The target is a DUF3237 domain-containing protein, or possibly one domain of it, with the sequence: MGRFTDKNGNKILAGTVLYDGDTTSDFILNDEYDNYDYIEVIYRPHPSLGQCSDKMITSKSARMHLSSAQTINGVTTIYRCQMDFEGKNVRLTGTSQAIGGASAGNEVTIYRVIGY

The starting design is a minibinder of 79 residues: GKYLMLITLLDEDNELLAIILEEFYLYDDDDEDEVVEKRLEKHLERYKDAEEGTIKVYEFDENGNTDSPIRVVLWRRED

Structure prediction before any mutation:
Amino acid sequence: MGRFTDKNGNKILAGTVLYDGDTTSDFILNDEYDNYDYIEVIYRPHPSLGQCSDKMITSKSARMHLSSAQTINGVTTIYRCQMDFEGKNVRLTGTSQAIGGASAGNEVTIYRVIGY
Amino acid sequence: GKYLMLITLLDEDNELLAIILEEFYLYDDDDEDEVVEKRLEKHLERYKDAEEGTIKVYEFDENGNTDSPIRVVLWRRED
Repeated sequence: MGRFTDKNGNKILAGTVLYDGDTTSDFILNDEYDNYDYIEVIYRPHPSLGQCSDKMITSKSARMHLSSAQTINGVTTIYRCQMDFEGKNVRLTGTSQAIGGASAGNEVTIYRVIGY
Repeated sequence: GKYLMLITLLDEDNELLAIILEEFYLYDDDDEDEVVEKRLEKHLERYKDAEEGTIKVYEFDENGNTDSPIRVVLWRRED
């Protein structure tokens, strides 16, 4: 626990990396998601945006909803990706929607899934 | 400063009930957690079927743009 720090020297909570990559499509975890109390997902809502994280309690659900927003030049876009977990399998369904504008398919990229 | 709050509410079947975007200001004496909690409570009065939610707070920069959230809060109904 106290042996690991982030780039700023802060202690990192222990977790097990179940996926490390960069996918916009369905993927496979290293272990079954429900062997852990909760899942943290590290993702980018859009390639031009910084990374975000969301968490899910595995005893409550097998479906995780990733959601983020960004405002650029007065336009706010909502990015969503639904993740369905079954054992080691993860299925992605996502959309993006500019407020007052067009919607598009999934632009969310998953970088890491961490079990705790 | 000026902030954007994204609230995502789910029902007991883990289906999406609402996505709420709300801009707000924090002044020097404000407690961010208290302001966010109060605003969430108002929306929950409208969405009585909500069982859980995620609240993300974003800070606008000097150009009026936002990036990654500065705070993420998980909420779950206690019943």

The site lies mostly on the target's β-strands, centred on the stretch from His65 to Ile72 and extending to Thr76, Ile78 and Arg80. The binder's first two strands lay Leu6, Leu10, Ile19 and Leu21 against this surface, and its third adds Lys56 and Tyr58. The long binder loop that follows meets the target around Thr71 and reaches a target loop at Gly50 and Gln51.

All structures and outcomes here are computed rather than measured, so any effect on binding, however reasonable, remains a prediction. Each round makes a substitution in the parent, the best design so far, and is compared with it.

Round 1 makes L21I in the binder's second strand, and the variant is level with the parent by the score. Isoleucine rests against target Thr76 and Ile78 just as leucine does, which suggests that this patch accepts either branching pattern. Binder Lys56 loses its hydrogen bond to target Ser68 without evident cost. Leu21 stays.

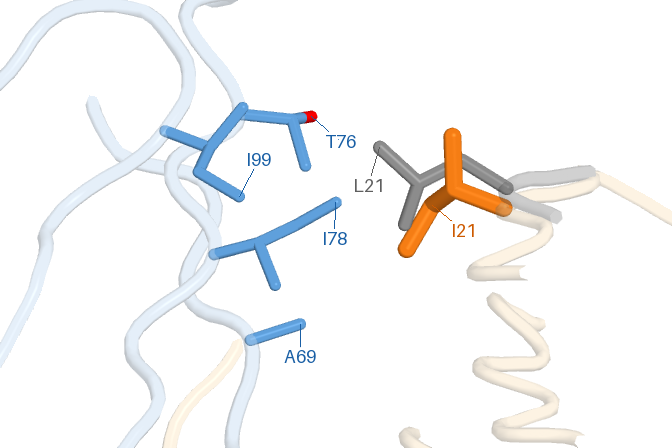
L21I beside target Ala69, Thr76, Ile78 and Ile99, with the old side chain in gray, the new one in orange and target residues in blue. The close-ups each come from a single predicted structure, whose polar contacts are dashed; the text follows the consensus of the predictions, so the two can differ.

Round 2 places T66V in the long loop and is inferior by the score. Binder Thr66 makes three hydrogen bonds: from its backbone to target Gln70, and from both its backbone and its hydroxyl to the backbone of target Thr71. Valine, similar in shape but lacking the hydroxyl, touches both residues and keeps only the bond between backbones. Binder Asn65, Asp67 and Ser68 also lose contacts, so the hydroxyl may help position the whole loop.

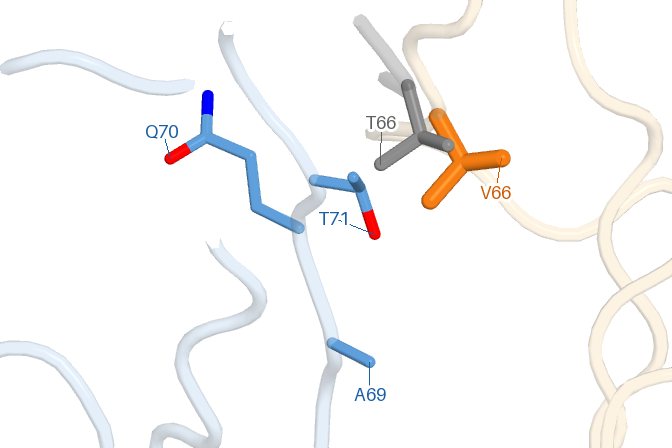
T66V with target Ala69, Gln70 and Thr71.

With L6I, in round 3, the score is essentially unchanged. From the binder's first strand, either isomer covers target Ser67, Ser68 and Ala69. Binder Ile19 slips away from target Ile78, and the bond from binder Lys56 to target Ser68 disappears, but neither loss appears to matter much. The substitution is not kept.

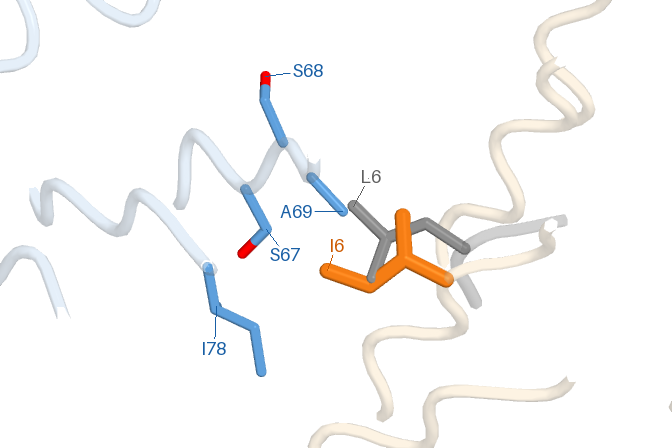
L6I with target Ser67, Ser68, Ala69 and Ile78.

Round 4 tries L21M, which proves inferior by the score. Methionine still reaches target Thr76 and Ile78, so the local contacts do not explain the result. Elsewhere, binder Leu74 gains a contact with target Lys55, while binder Asn65 parts from target Ile72 and binder Lys56 loses its bond to target Ser68. Since leucine and isoleucine both serve, a branched side chain may suit the patch better than a flexible, linear one.

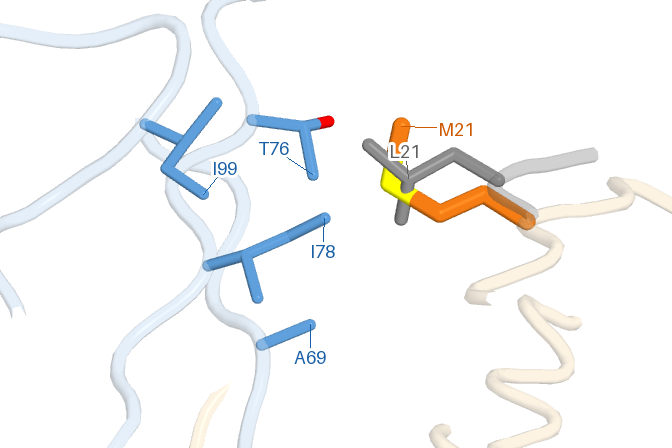
L21M with target Ala69, Thr76, Ile78 and Ile99.

In round 5, T66L is inferior to the parent by the score. Like valine, leucine lies against target Gln70 and Thr71 and retains only the bond between backbones. Binder Asp67 now touches Gln70 but gives up its bond to target Gly50, and binder Asn65 and Lys56 lose contacts too. Aliphatic residues of two sizes thus fall short, pointing to the missing hydroxyl as the likely cause.

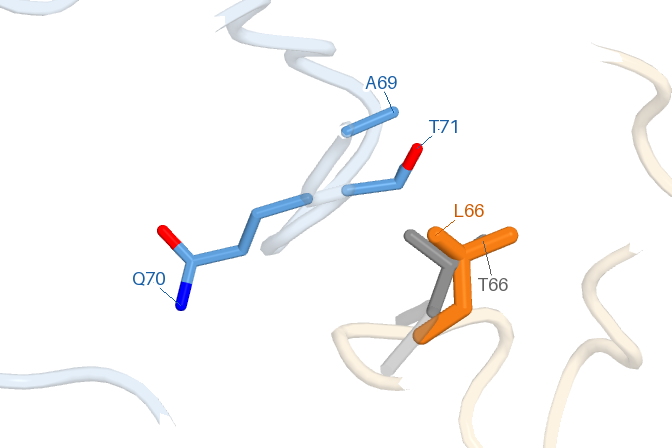
T66L with target Ala69, Gln70 and Thr71.

Round 6 introduces Y58F in the third strand; it is superior by the score and becomes the parent. Tyrosine both contacts target Ala69 and hydrogen bonds to its backbone. Phenylalanine keeps the ring contact and forfeits the bond, while binder Lys56 again lets go of target Ser68. No new contact accounts for the gain. One possibility is that the hydroxyl's bond does not repay the cost of removing that group from water.

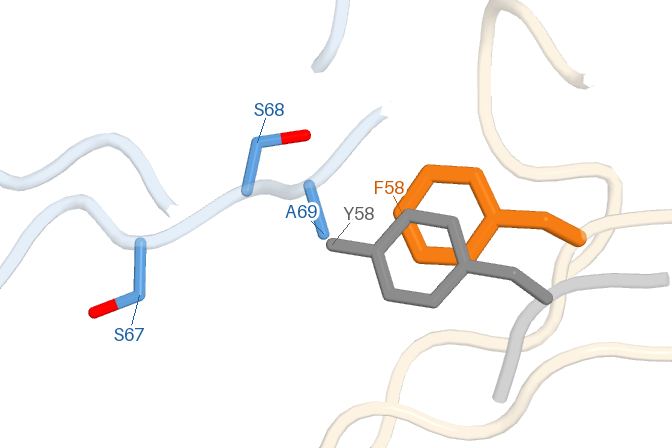
Y58F with target Ser67, Ser68 and Ala69.

F60I, in round 7, is far inferior by the score. Binder Phe60 sits in the long loop and leans on target Thr71, whereas isoleucine finds no lasting contact with the target. Hydrophobicity alone is apparently insufficient. The ring's reach and flat face probably matter, perhaps also because it adjoins the target residue to which binder Thr66 bonds.

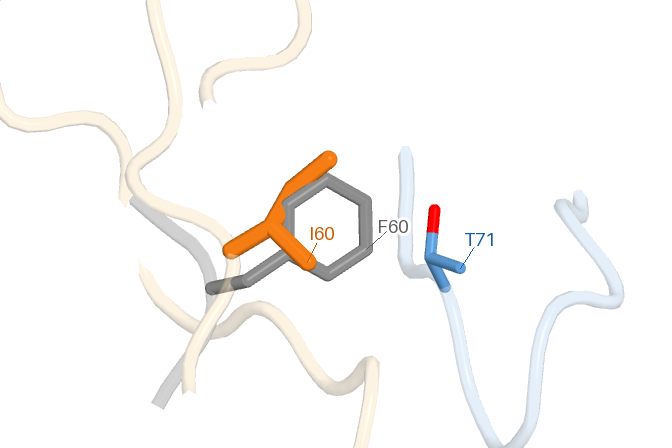
F60I with target Thr71.

Round 8 makes R76L in the fourth strand and ties with the parent by the score. Arginine only grazes target Ile57 and Lys60, the latter sharing its positive charge. Leucine removes that charge and settles against Ile57, but the salt bridge between binder Glu15 and target Arg63 is lost. Gain and loss may cancel.

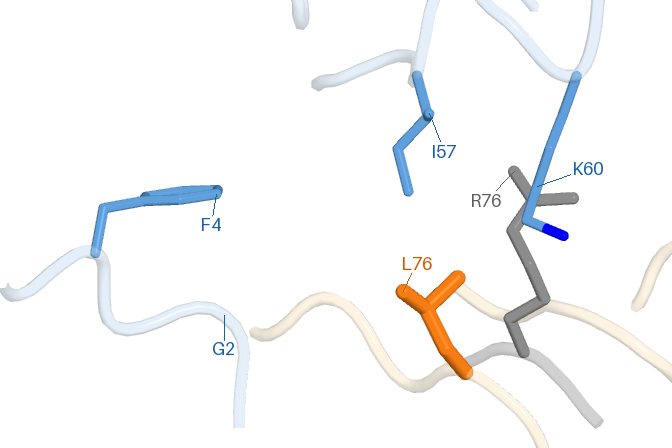
R76L with target Gly2, Phe4, Ile57 and Lys60.

Round 9 tries R76I, and the score stays about the same. Isoleucine reproduces the pattern of leucine, with a nonpolar contact to target Ile57 and loss of the bridge from binder Glu15 to target Arg63. Neither aliphatic residue brings a net advantage at this edge of the site, and the parent keeps Arg76.

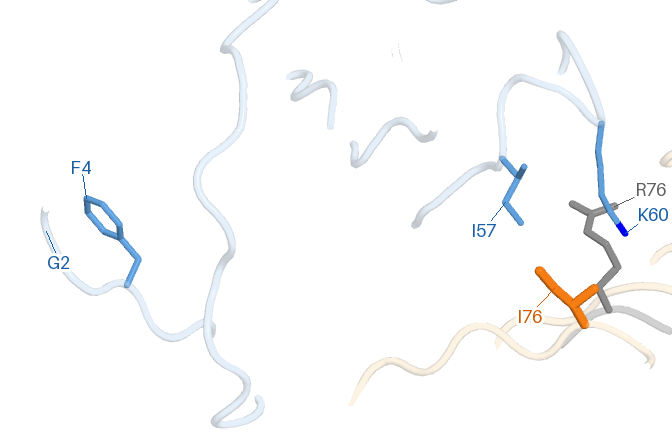
R76I with target Gly2, Phe4, Ile57 and Lys60.

W75Y, in round 10, is neither superior nor inferior by the score. Neither aromatic side chain maintains a contact with the target from this position in the fourth strand. The exchange probably has little bearing on recognition, and it is not carried forward.

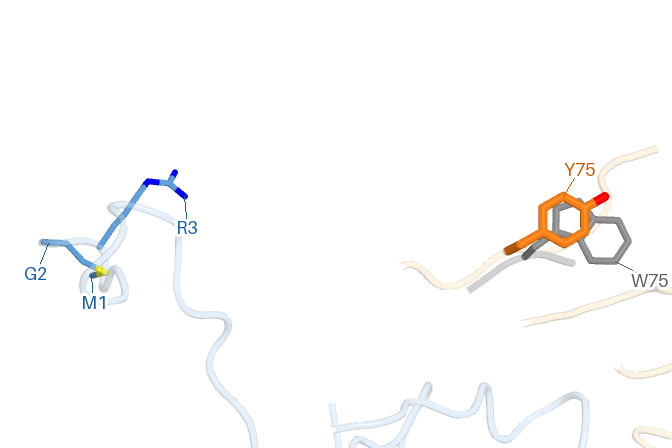
W75Y with target Met1, Gly2 and Arg3.

Round 11 reverses a charge in the same strand with R71E, leaving the design on a par with the parent by the score. Arginine has no consistent partner on the target, while glutamate forms a salt bridge with target Arg3. An ion pair outside the main site may add little because water competes for both charges. Binder Arg71 is retained.

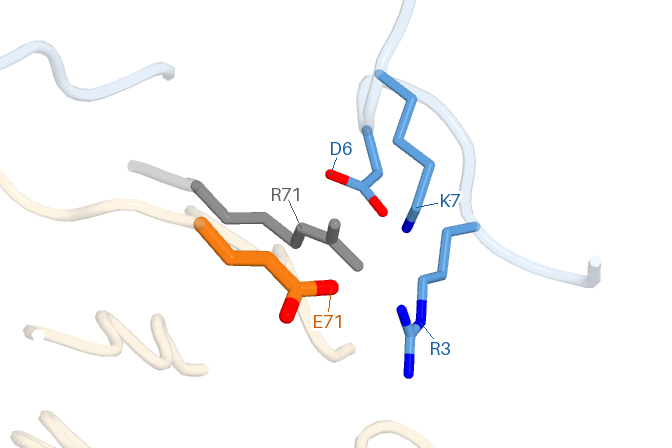
R71E with target Arg3, Asp6 and Lys7.

In round 12, L6F roughly matches the parent by the score. Leucine here touches target Ser67 and Ser68, and the larger ring extends to Ala69 and Ile78 as well. Meanwhile binder Ile19 loses target Arg80, and binder Glu15 loses its bridge to target Arg63. There seems to be room for the ring, though possibly at the expense of other contacts, and leucine stays.

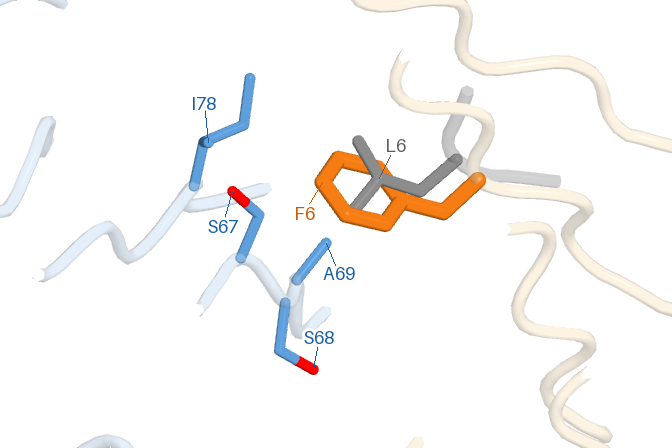
L6F with target Ser67, Ser68, Ala69 and Ile78.

Round 13 makes D33N in the binder's helix, and the variant, superior by the score, becomes the parent. Aspartate only brushes target Arg3, and asparagine has no persistent target contact. The binder shifts on the target, with binder Ser68 gaining a hydrogen bond to the backbone of target Gly50 and binder Lys56 losing its salt bridge to target Asp54. The benefit is presumably indirect, and the contacts do not establish its cause.

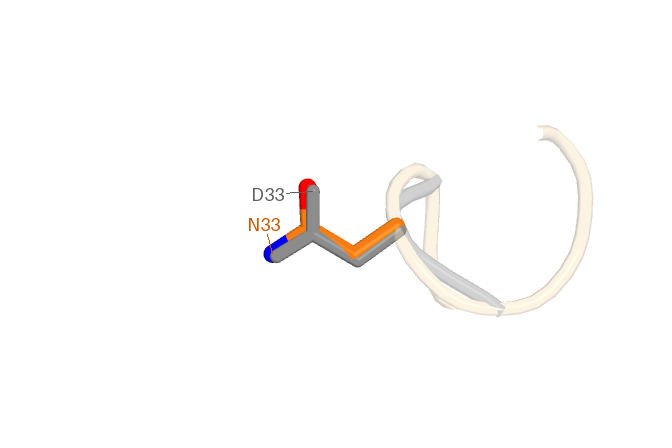
D33N, with the old binder laid onto the new pose and no target residue near enough to be drawn.

L6Q, in round 14, is inferior by the score. In place of leucine's nonpolar contact with target Ser67, glutamine hydrogen bonds to that residue's side chain and backbone and to the backbone of Ala69, while still touching target Ser68. The pose shifts, and binder Asn14 and Lys56 gain contacts, but binder Leu16 separates from target Arg80 and binder Leu21 from target Ile99. The lost packing may outweigh the added polar bonds.

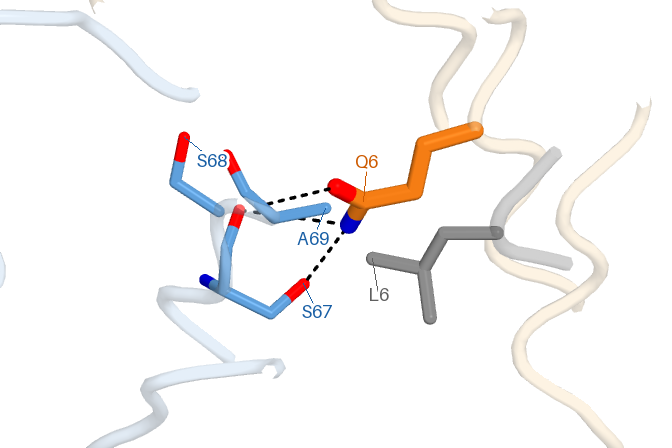
L6Q with target Ser67, Ser68 and Ala69.

Round 15 puts K56F in the third strand, with no appreciable change in the score. Lysine hydrogen bonds to target Tyr43 and the backbone of Ser67. Phenylalanine simply lies against Ser67, and binder Thr8 loses its own bond to that serine. Ring contact may compensate, or these bonds may be worth little. The parent keeps lysine.

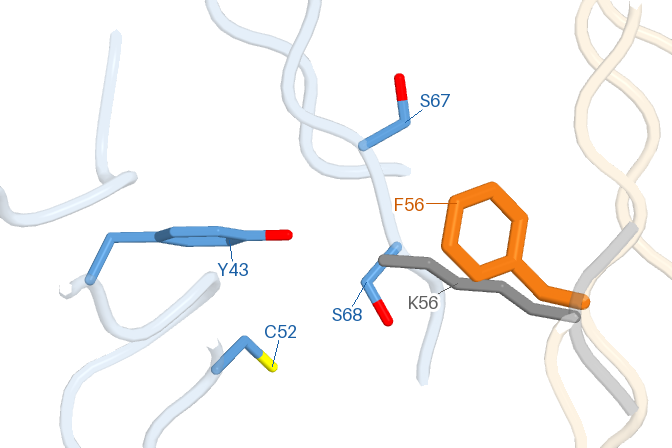
K56F with target Tyr43, Cys52, Ser67 and Ser68.

Round 16 brings S68L to the binder's long loop; the result is superior by the score and is carried forward. Serine offers a hydrogen bond to the backbone of target Gly50. Leucine instead nestles against target Pro45, Leu49 and Gly50, and covering this nonpolar patch is the likely source of the gain. Binder Phe58 also picks up target Ser68, although binder Arg76 comes close to the like charge of target Lys60.

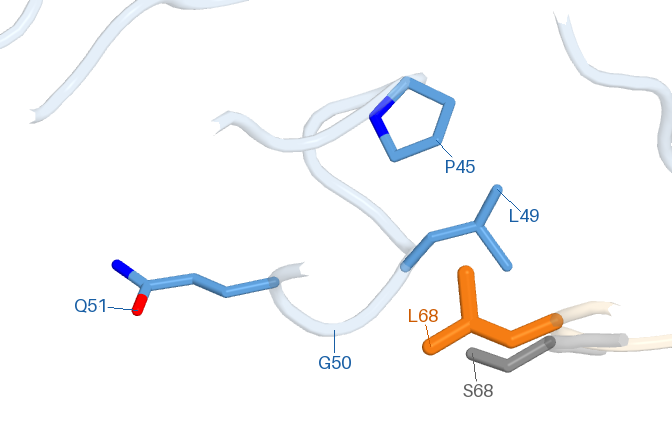
S68L with target Pro45, Leu49, Gly50 and Gln51.

Round 17 applies L6Q to this new parent, and the two are comparable by the score. Glutamine bonds to target Ser67 and the backbone of Ala69 and, like leucine, touches target Ser68. Binder Thr8, Leu21 and Phe58 lose their contacts with target Ser67, Thr76 and Ser68, respectively. The earlier penalty therefore seems to depend on context, perhaps on the accompanying shift in pose, but glutamine improves neither parent and is not kept.

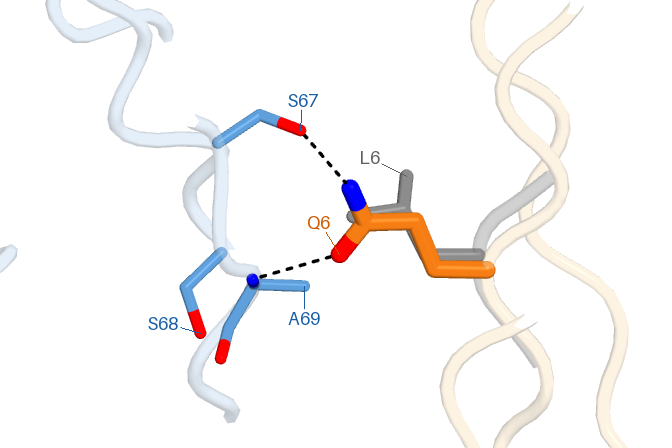
L6Q in the Leu68 parent, with target Ser67, Ser68 and Ala69.

Round 18 makes G64R, which is far inferior by the score. Binder Gly64 lies in the long loop, in glancing contact with target Thr71. With arginine the binder cannot be placed reliably on the target, so there are no new contacts to interpret. The loop may need a backbone conformation that favors glycine, or may lack room for a long side chain.

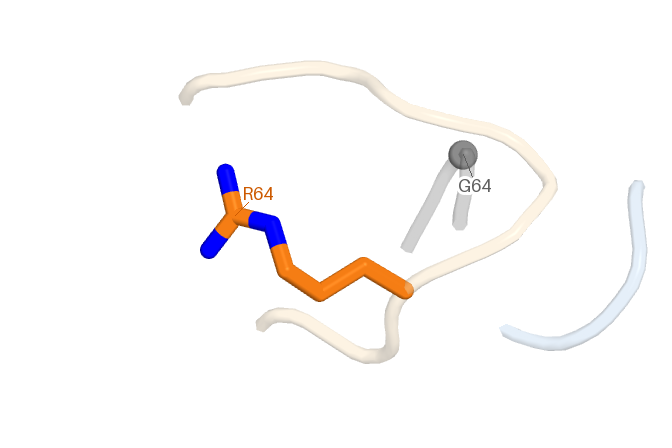
G64R, with the variant laid onto the parent's pose and no target residue near enough to be drawn.

The best design overall comes from round 16, carries D33N/Y58F/S68L and is far superior to the start by the score, with a confidently predicted interface. Its sequence is: GKYLMLITLLDEDNELLAIILEEFYLYDDDDENEVVEKRLEKHLERYKDAEEGTIKVFEFDENGNTDLPIRVVLWRRED

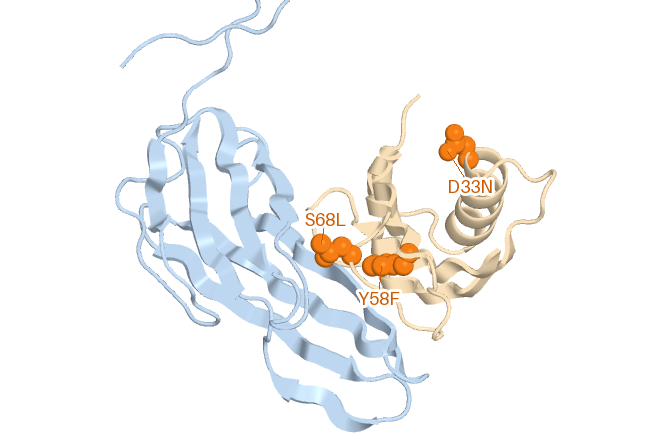
The final complex, with the target in pale blue, the binder in pale orange and the side chains that differ from the start as orange spheres.

Against this target, the predictions favor a binder whose long loop combines specific hydrogen bonds with nonpolar contact. They prefer an aromatic ring at binder position 60 against target Thr71, threonine at 66 to bond with that residue's backbone, and leucine at 68 over target Pro45, Leu49 and Gly50. On the binder's strands, they favor phenylalanine over tyrosine at 58, beside target Ala69, and a branched aliphatic residue at 21, against target Thr76 and Ile78. Asparagine is preferred to aspartate at 33, apparently indirectly. Binder Leu10, Asn14, Ile19 and Asn65 also contact the target in both the starting and final models, but are untested.

Binder position 6 accepts leucine, isoleucine or phenylalanine, and the substitutions tried at 56, 71, 75 and 76 make little difference. The predictions argue most strongly against isoleucine at 60 and arginine in place of Gly64, and also against aliphatic residues at 66 and methionine at 21. Extra polar bonds, as from glutamine at 6 or glutamate at 71, bring no predicted gain in binding by themselves.